The surface our nanobody covers is mostly hydrophobic: helices present tyrosine, leucine and valine side chains, with proline and cysteine on neighboring loops and a lysine nearby. It belongs to a CoA-binding domain-containing protein from Bacteroidota.

Target sequence: MKRTLIIGASVNPSRYANIAANKLVAFGHQILLLGLKKGTLLGETIQTEKVNWENVDTVTLYINPTRQPEYYDYIISLNPKRVIFNPGTENAEFQSILLSKNIIPVEACTLVMLVTGQY

Starting nanobody: QVQLQESGGGLVQPGGSLRLSCAASGTDYGLYYMGWYRQAPGKERELVASILYDGRTNYAESVEGRFTISRDNVKNTLYLQMNSLKPEDTAMYYCRDEILDSWGQGTQVTVSS

Predicted structure:
Amino acid sequence: MKRTLIIGASVNPSRYANIAANKLVAFGHQILLLGLKKGTLLGETIQTEKVNWENVDTVTLYINPTRQPEYYDYIISLNPKRVIFNPGTENAEFQSILLSKNIIPVEACTLVMLVTGQY
Amino acid sequence: QVQLQESGGGLVQPGGSLRLSCAASGTDYGLYYMGWYRQAPGKERELVASILYDGRTNYAESVEGRFTISRDNVKNTLYLQMNSLKPEDTAMYYCRDEILDSWGQGTQVTVSS
């Protein structure tokens, strides 16, 4: 079980972040949700403010690179083991910063990792 | 909800070629992990080929070197190019979205002289 923060969470079922939330829960992972619009998904609240969560194993990014800088300090403060950069979210600057803080950057699709047993 | 529709099957002589298509509709997401499967009469459905979002492919040993999986993300279409067809390739061919666990209805390929 890997306690996972989704940044870019959405209640819209056509969004990859929504599908990822569903798959994470289906595979037995706890989810934490941060997005632009408040809502409820899988019994969890989508927060619109940066909550200081504890024991976050994984952060998975569903926000484009141009919006990531406002999250750098926040994500580092959570001290996750890894940060997943889903397709279209790759950010060499942030990946370099994460490495310097001993946080593993992963360029991969969360959904593919789940269904192939690589999560 | 995604809908998958296969086409391009038919009757072909041994040594011939066919190109199967699988059109995806009902959502605007990409084809991140897709596969072609086949089922011959009286046999279990088996994986023929798969393709990941980054272009990595996998092939059943029986088709490697003869079949090629590809996709067109603009058209939301998955392809299977089948060359050097053999009678043992005769089967109903299905496409599958491996993420959503969704199947098409299938297209028949018959290789016979």

Numbering runs sequentially along each chain, without an antibody numbering scheme. Every structure and outcome here is a computed prediction, untested by experiment.

At the outset, the binder's CDR1 meets target Y16 through Y29, the backbone of G30, and Y32, which also reaches target P87 and C109. Binder Y33 lies against target V115 and T116. In CDR2, L52 touches target V112, while Y53 covers target P87, C109 and V112 and hydrogen-bonds to the C109 backbone. In CDR3, I99 rests on target L111, V112 and V115, its backbone hydrogen-bonding to target K23.

Each round makes replacements in the parent sequence, the best design so far, and is judged against it.

## Round 1: positions 30 and 31

G30->K + L31->F outperforms the starting design in silico. Binder K30 keeps the backbone hydrogen bond to target Y16 and now packs against it too, plausibly because lysine's long carbon chain suits an aromatic ring. F31 makes no lasting contact, and binder Y29 and L52 loosen on target Y16 and V112. Both replacements enter the parent sequence.

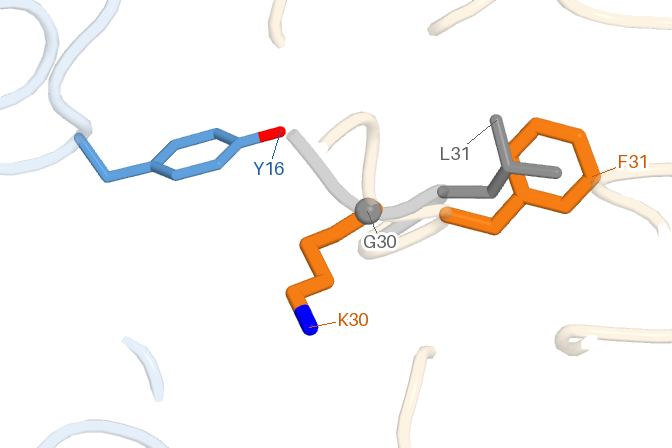
G30->K + L31->F near target Y16, with old side chains in gray, new ones in orange and target residues in blue. Dashes in these pictures mark polar contacts in a single prediction; only those that persist from model to model count as bonds in the text.

## Round 2: positions 29 and 30

With Y29->W + K30->F, the modelled interaction gets weaker. Binder W29 settles against target Y16, which the tyrosine only grazed, but F30 retains just the backbone hydrogen bond. The new packing may not make up for lysine's, and the pair is dropped.

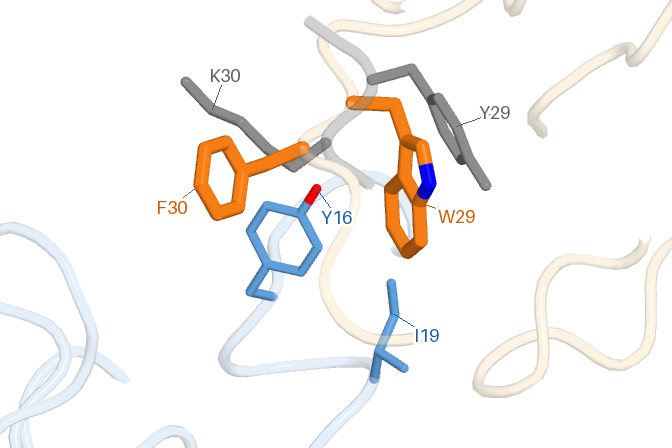
Y29->W + K30->F beside target Y16 and I19.

## Round 3: positions 30 and 53

K30->Y + Y53->L is predicted to diminish binding sharply, and is discarded. No reliable complex emerges, so we can only consider what is removed: lysine's packing on target Y16, and a ring and hydroxyl suited to covering target P87 and bonding to the C109 backbone.

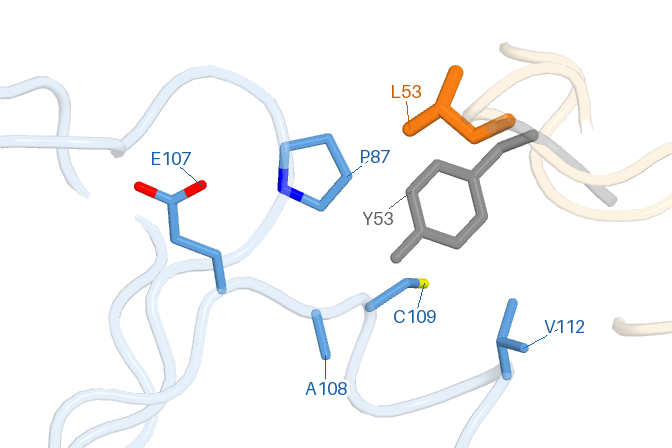
Y53->L among target P87, C109 and V112.

## Round 4: positions 29, 30, 32 and 98

For Y29->M + K30->R + Y32->R + E98->D, the predicted effect is strongly negative. The binder's placement becomes uncertain. One suspect is R32, which puts a charge where tyrosine lay against target Y16, P87 and C109, though the other replacements could contribute. The parent sequence stands.

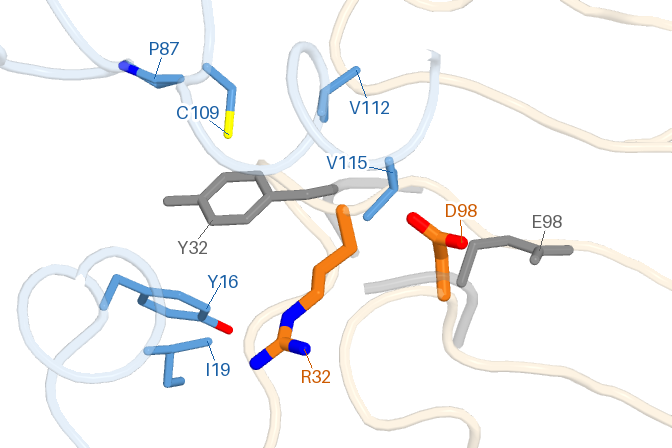
Y32->R + E98->D laid onto the parent sequence's pose, near target Y16, P87, C109 and V115.

## Round 5: positions 52 and 53

L52->R + Y53->D underperforms badly in silico. Binder R52 reaches target T116 and hydrogen-bonds to target Q118. D53, however, touches only target V112, giving up P87 and C109, hydrogen bond included. A short, charged side chain probably suits this nonpolar patch poorly, and neither replacement is kept.

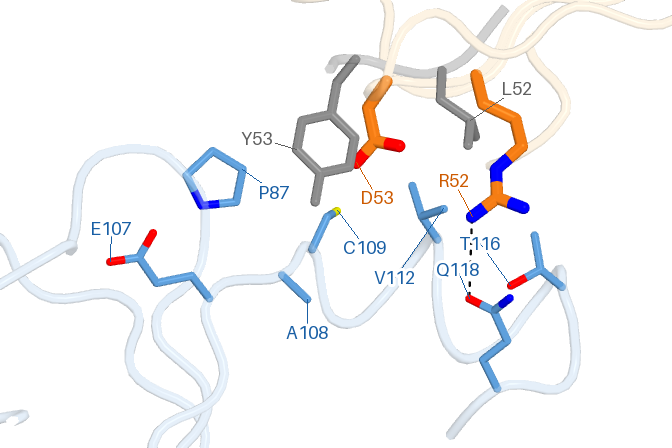
L52->R + Y53->D near target P87, C109, V112, T116 and Q118.

## Round 6: positions 29 and 55

Y29->W + G55->D is predicted to boost binding substantially. The contacts do not explain why: binder W29 only brushes target Y16, as tyrosine did, and position 55 has no steady partner before or after. Both join the parent sequence. Since W29 also appeared in round 2, suspicion there shifts toward F30.

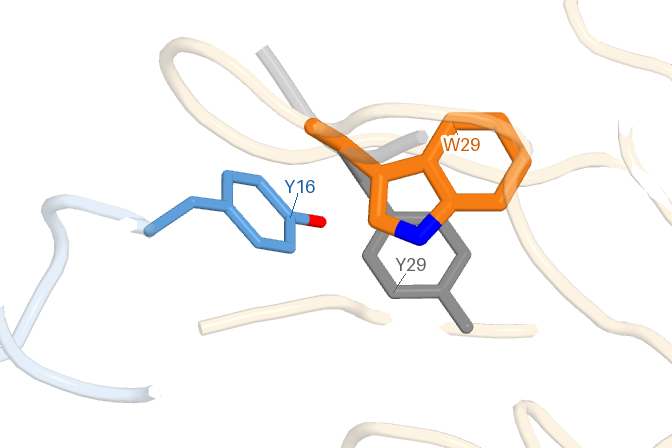
Y29->W beside target Y16.

## Round 7: positions 54 and 56

After D54->N + R56->K, the modelled interaction is essentially unchanged. Neither binder position engages the target in either version, which may explain the tolerance. Binder L52 regains its packing on target V112 to no evident benefit, and the parent sequence stays.

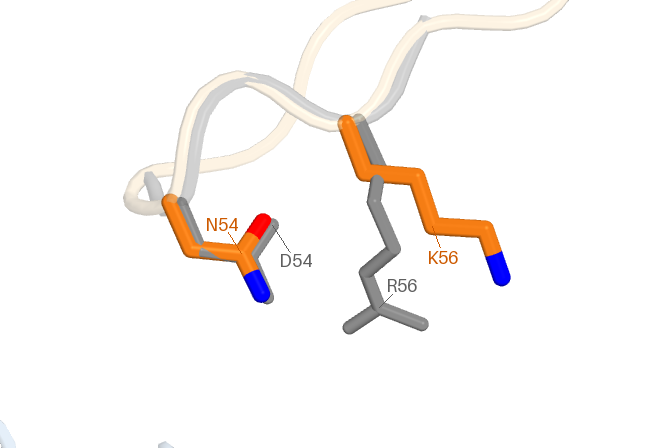
D54->N + R56->K, with no target residue close enough to draw.

## Round 8: positions 28, 29, 33 and 99

The predicted effect of D28->L + W29->L + Y33->D + I99->T is heavily negative. The model cannot place this binder with confidence. D33 and T99 bring smaller, more polar side chains to where target V115 and its neighbors were covered, a likely cost. We discard the set.

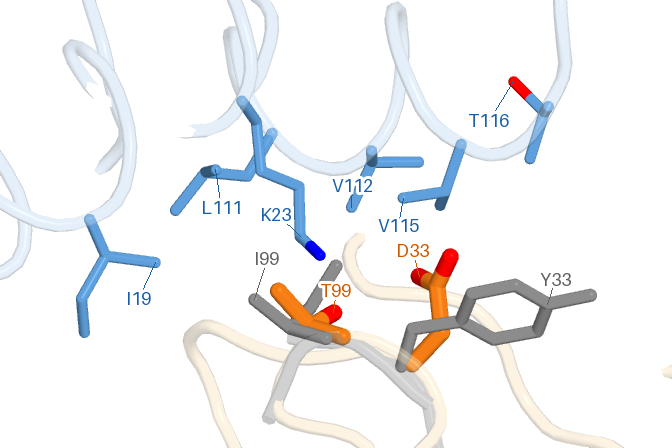
Y33->D + I99->T laid onto the parent sequence's pose, near target L111, V112, V115 and T116.

## Round 9: positions 33 and 53

Y33->I + Y53->G makes the modelled interaction much weaker, with no dependable binding arrangement. The binder loses the ring against target V115 and T116, and the entire side chain over target P87, C109 and V112. Either loss might suffice, and both tyrosines stay.

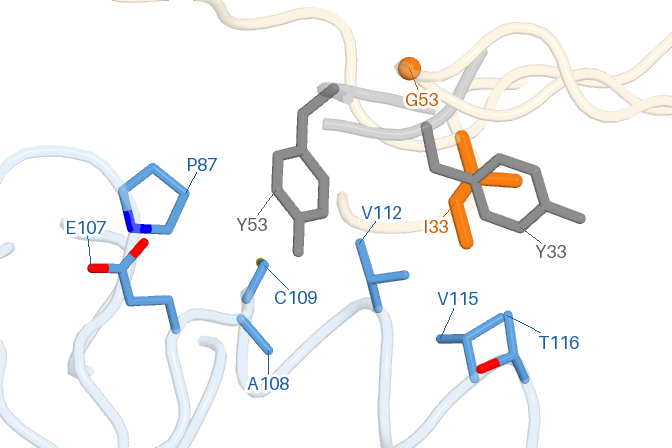
Y33->I + Y53->G near target P87, C109, V112, V115 and T116.

## Round 10: positions 28, 32, 53 and 99

In silico, D28->E + Y32->R + Y53->D + I99->V underperforms by a wide margin and is set aside. Its position on the target is unresolved. Charges replace both rings that met target P87 and C109, and valine offers less bulk to target L111, so lost hydrophobic cover is a reasonable guess.

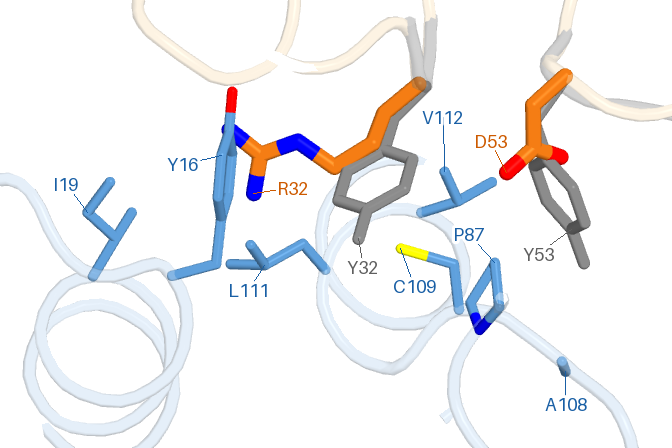
Y32->R + Y53->D laid onto the parent sequence's pose, near target Y16, P87, C109 and V112.

## Round 11: positions 28 and 99

D28->F + I99->L is predicted to diminish binding greatly. Binder F28 finds new packing on target S14 and R15, and binder L52 on target V112. L99 still covers target L111, V112 and V115, but its backbone hydrogen bond to target K23 disappears, and binder Y33 leaves target T116. Leucine's different branching may shift the loop. Neither replacement goes forward.

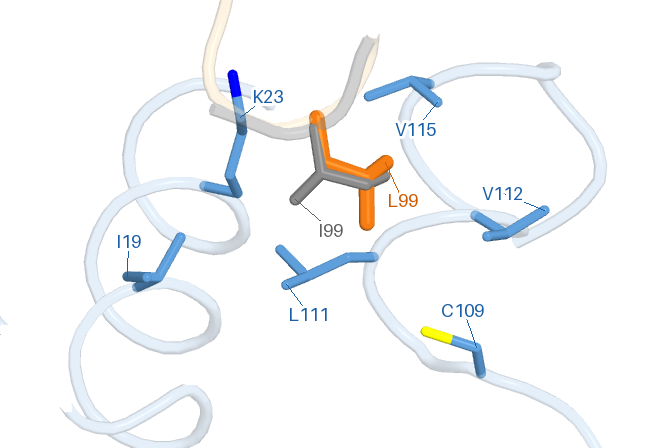
I99->L near target K23, L111, V112 and V115.

## Round 12: positions 53 and 99

With Y53->F + I99->G, the predicted effect is severely negative, and no convincing complex forms. Phenylalanine lacks the hydroxyl that can bond to the target's C109 backbone, while glycine has no side chain for target L111, V112 and V115. We cannot separate those costs, and the parent sequence remains.

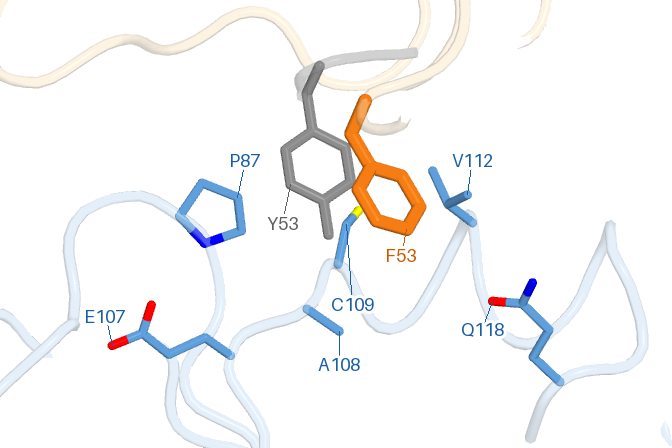
Y53->F near target P87, C109 and V112.

## Round 13: positions 28, 30, 52 and 99

The modelled interaction gets far weaker with D28->T + K30->R + L52->F + I99->L, which is rejected. Binder T28 hydrogen-bonds to the target's S14 backbone, R30 meets target Y16 as lysine did, and F52 packs against target V112 and T116. Yet L99 again lacks the bond to target K23. This echo of round 11 implicates leucine without isolating it.

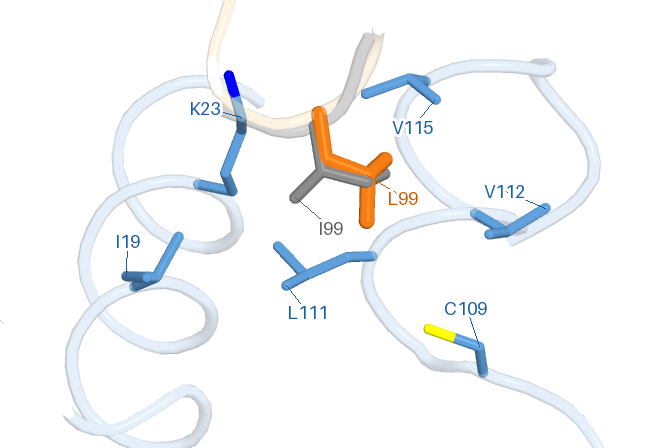
I99->L beside target K23, L111, V112 and V115.

## Round 14: positions 52, 56, 98 and 101

L52->I + R56->K + E98->S + D101->E outperforms the parent sequence in silico. Binder I52 packs against target V112, which leucine only skimmed. E101 forms a salt bridge with target K23, plausibly because glutamate reaches farther than aspartate. S98 grazes target V115, and K56 stays out of contact. All four carry forward, sharing the credit.

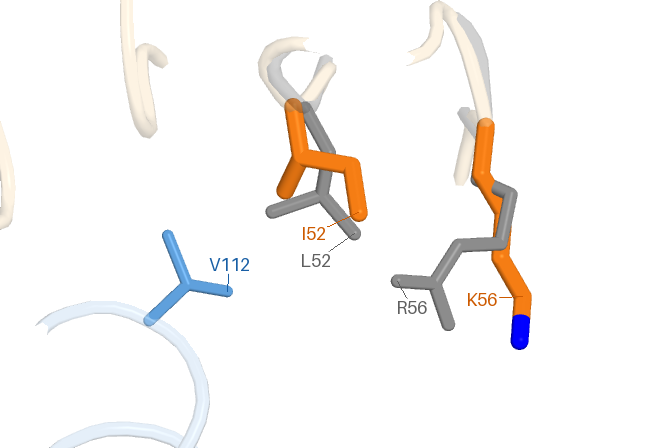
L52->I + R56->K, with target V112.

## Round 15: positions 30 and 98

K30->G + S98->M underperforms markedly in silico. Back at glycine, binder position 30 loses its packing and hydrogen bond with target Y16, while M98 gives up serine's faint touch on target V115. Together with rounds 1 and 2, this suggests that lysine is useful here, and we keep the parent sequence.

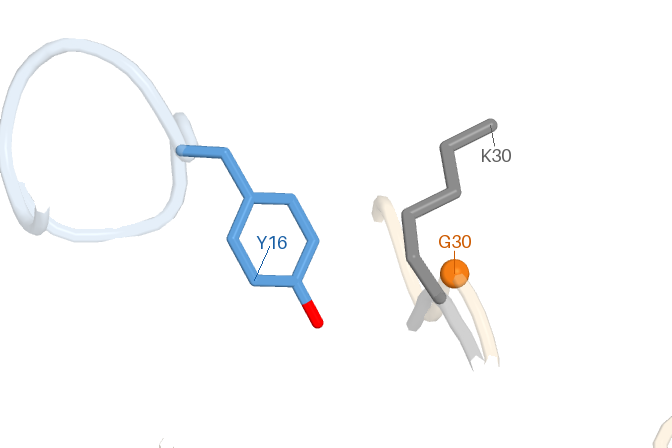
K30->G beside target Y16.

## Round 16: positions 32 and 100

Y32->A + L100->N is predicted to diminish binding steeply, leaving no trustworthy structure of the complex. Alanine is presumably too small to span target Y16, P87 and C109, and asparagine replaces a leucine that lightly touched target Y16 and I19. Both are abandoned.

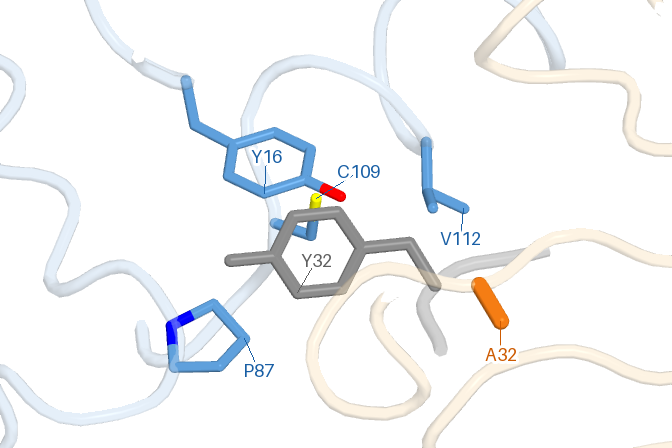
Y32->A among target Y16, P87 and C109.

## Round 17: positions 29, 33, 53 and 99

W29->S + Y33->L + Y53->W + I99->E has a large negative predicted effect and is not adopted. The binder finds no clear seat. E99 would bring a charge to target L111, V112 and V115, and tryptophan may not fit where binder Y53 lies, against target P87, C109, V112 and by now A108.

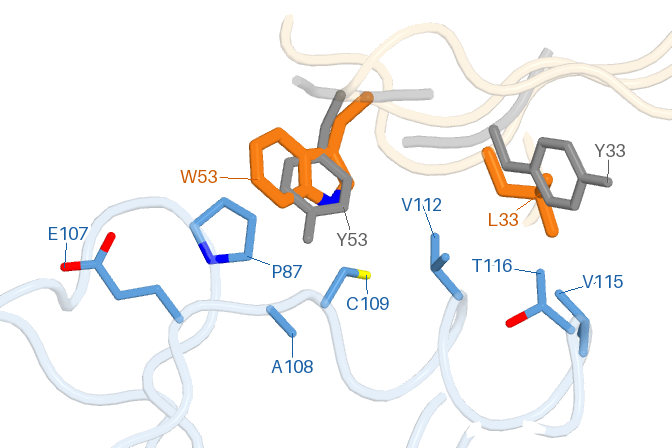
Y33->L + Y53->W near target P87, A108, C109, V112, V115 and T116.

## Round 18: positions 28, 29, 32 and 33

Under D28->L + W29->N + Y32->R + Y33->F, the modelled interaction gets much weaker. As in the other variants carrying R32, no confident placement results. F33 keeps a ring for target V115 and T116, so losing binder Y32 seems the likelier cause, though that is untested alone. The set is dropped.

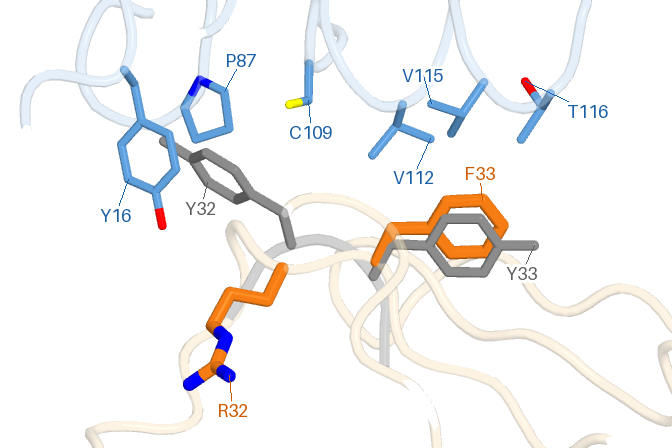
Y32->R + Y33->F near target Y16, P87, C109, V115 and T116.

## What this surface asks for

The best design comes from round 14 and carries Y29->W + G30->K + L31->F + L52->I + G55->D + R56->K + E98->S + D101->E. It far outperforms the start in silico, with a confidently modelled interface.

Final nanobody: QVQLQESGGGLVQPGGSLRLSCAASGTDWKFYYMGWYRQAPGKERELVASIIYDDKTNYAESVEGRFTISRDNVKNTLYLQMNSLKPEDTAMYYCRDSILESWGQGTQVTVSS

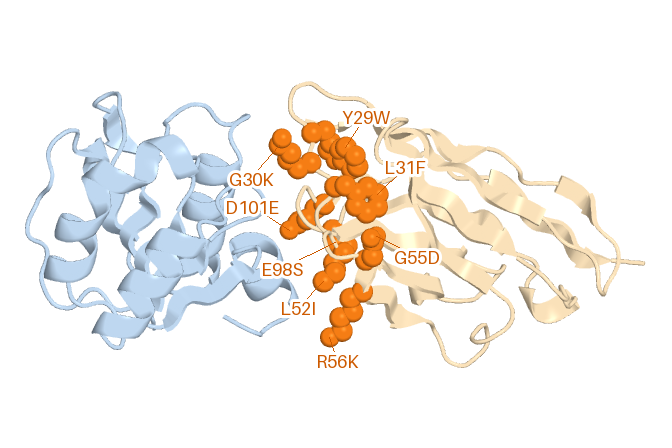
The final complex, target in pale blue and binder in pale orange, with side chains that differ from the start as orange spheres.

Replacements always came in groups, so the lessons for single positions are inferences. The predictions favor tyrosines at binder positions 32, 33 and 53: Y32 across target Y16, P87 and C109, Y33 on target V115 and T116, and Y53 over target P87, A108, C109 and V112, hydrogen-bonded to the C109 backbone. They also favor isoleucine at binder 99, covering target L111, V112 and V115 while its backbone bonds to target K23. Every variant that altered any of these positions fared far worse.

Around that core, the predictions favor lysine at binder 30 against target Y16, isoleucine at 52 against target V112, and glutamate at 101 to pair with target K23. Binder W29 and D55 are favored together, for reasons the contacts do not reveal. The models argue against charging or shrinking the core side chains, against even the modest change to leucine at 99, and against trading core contacts for new ones at the rim.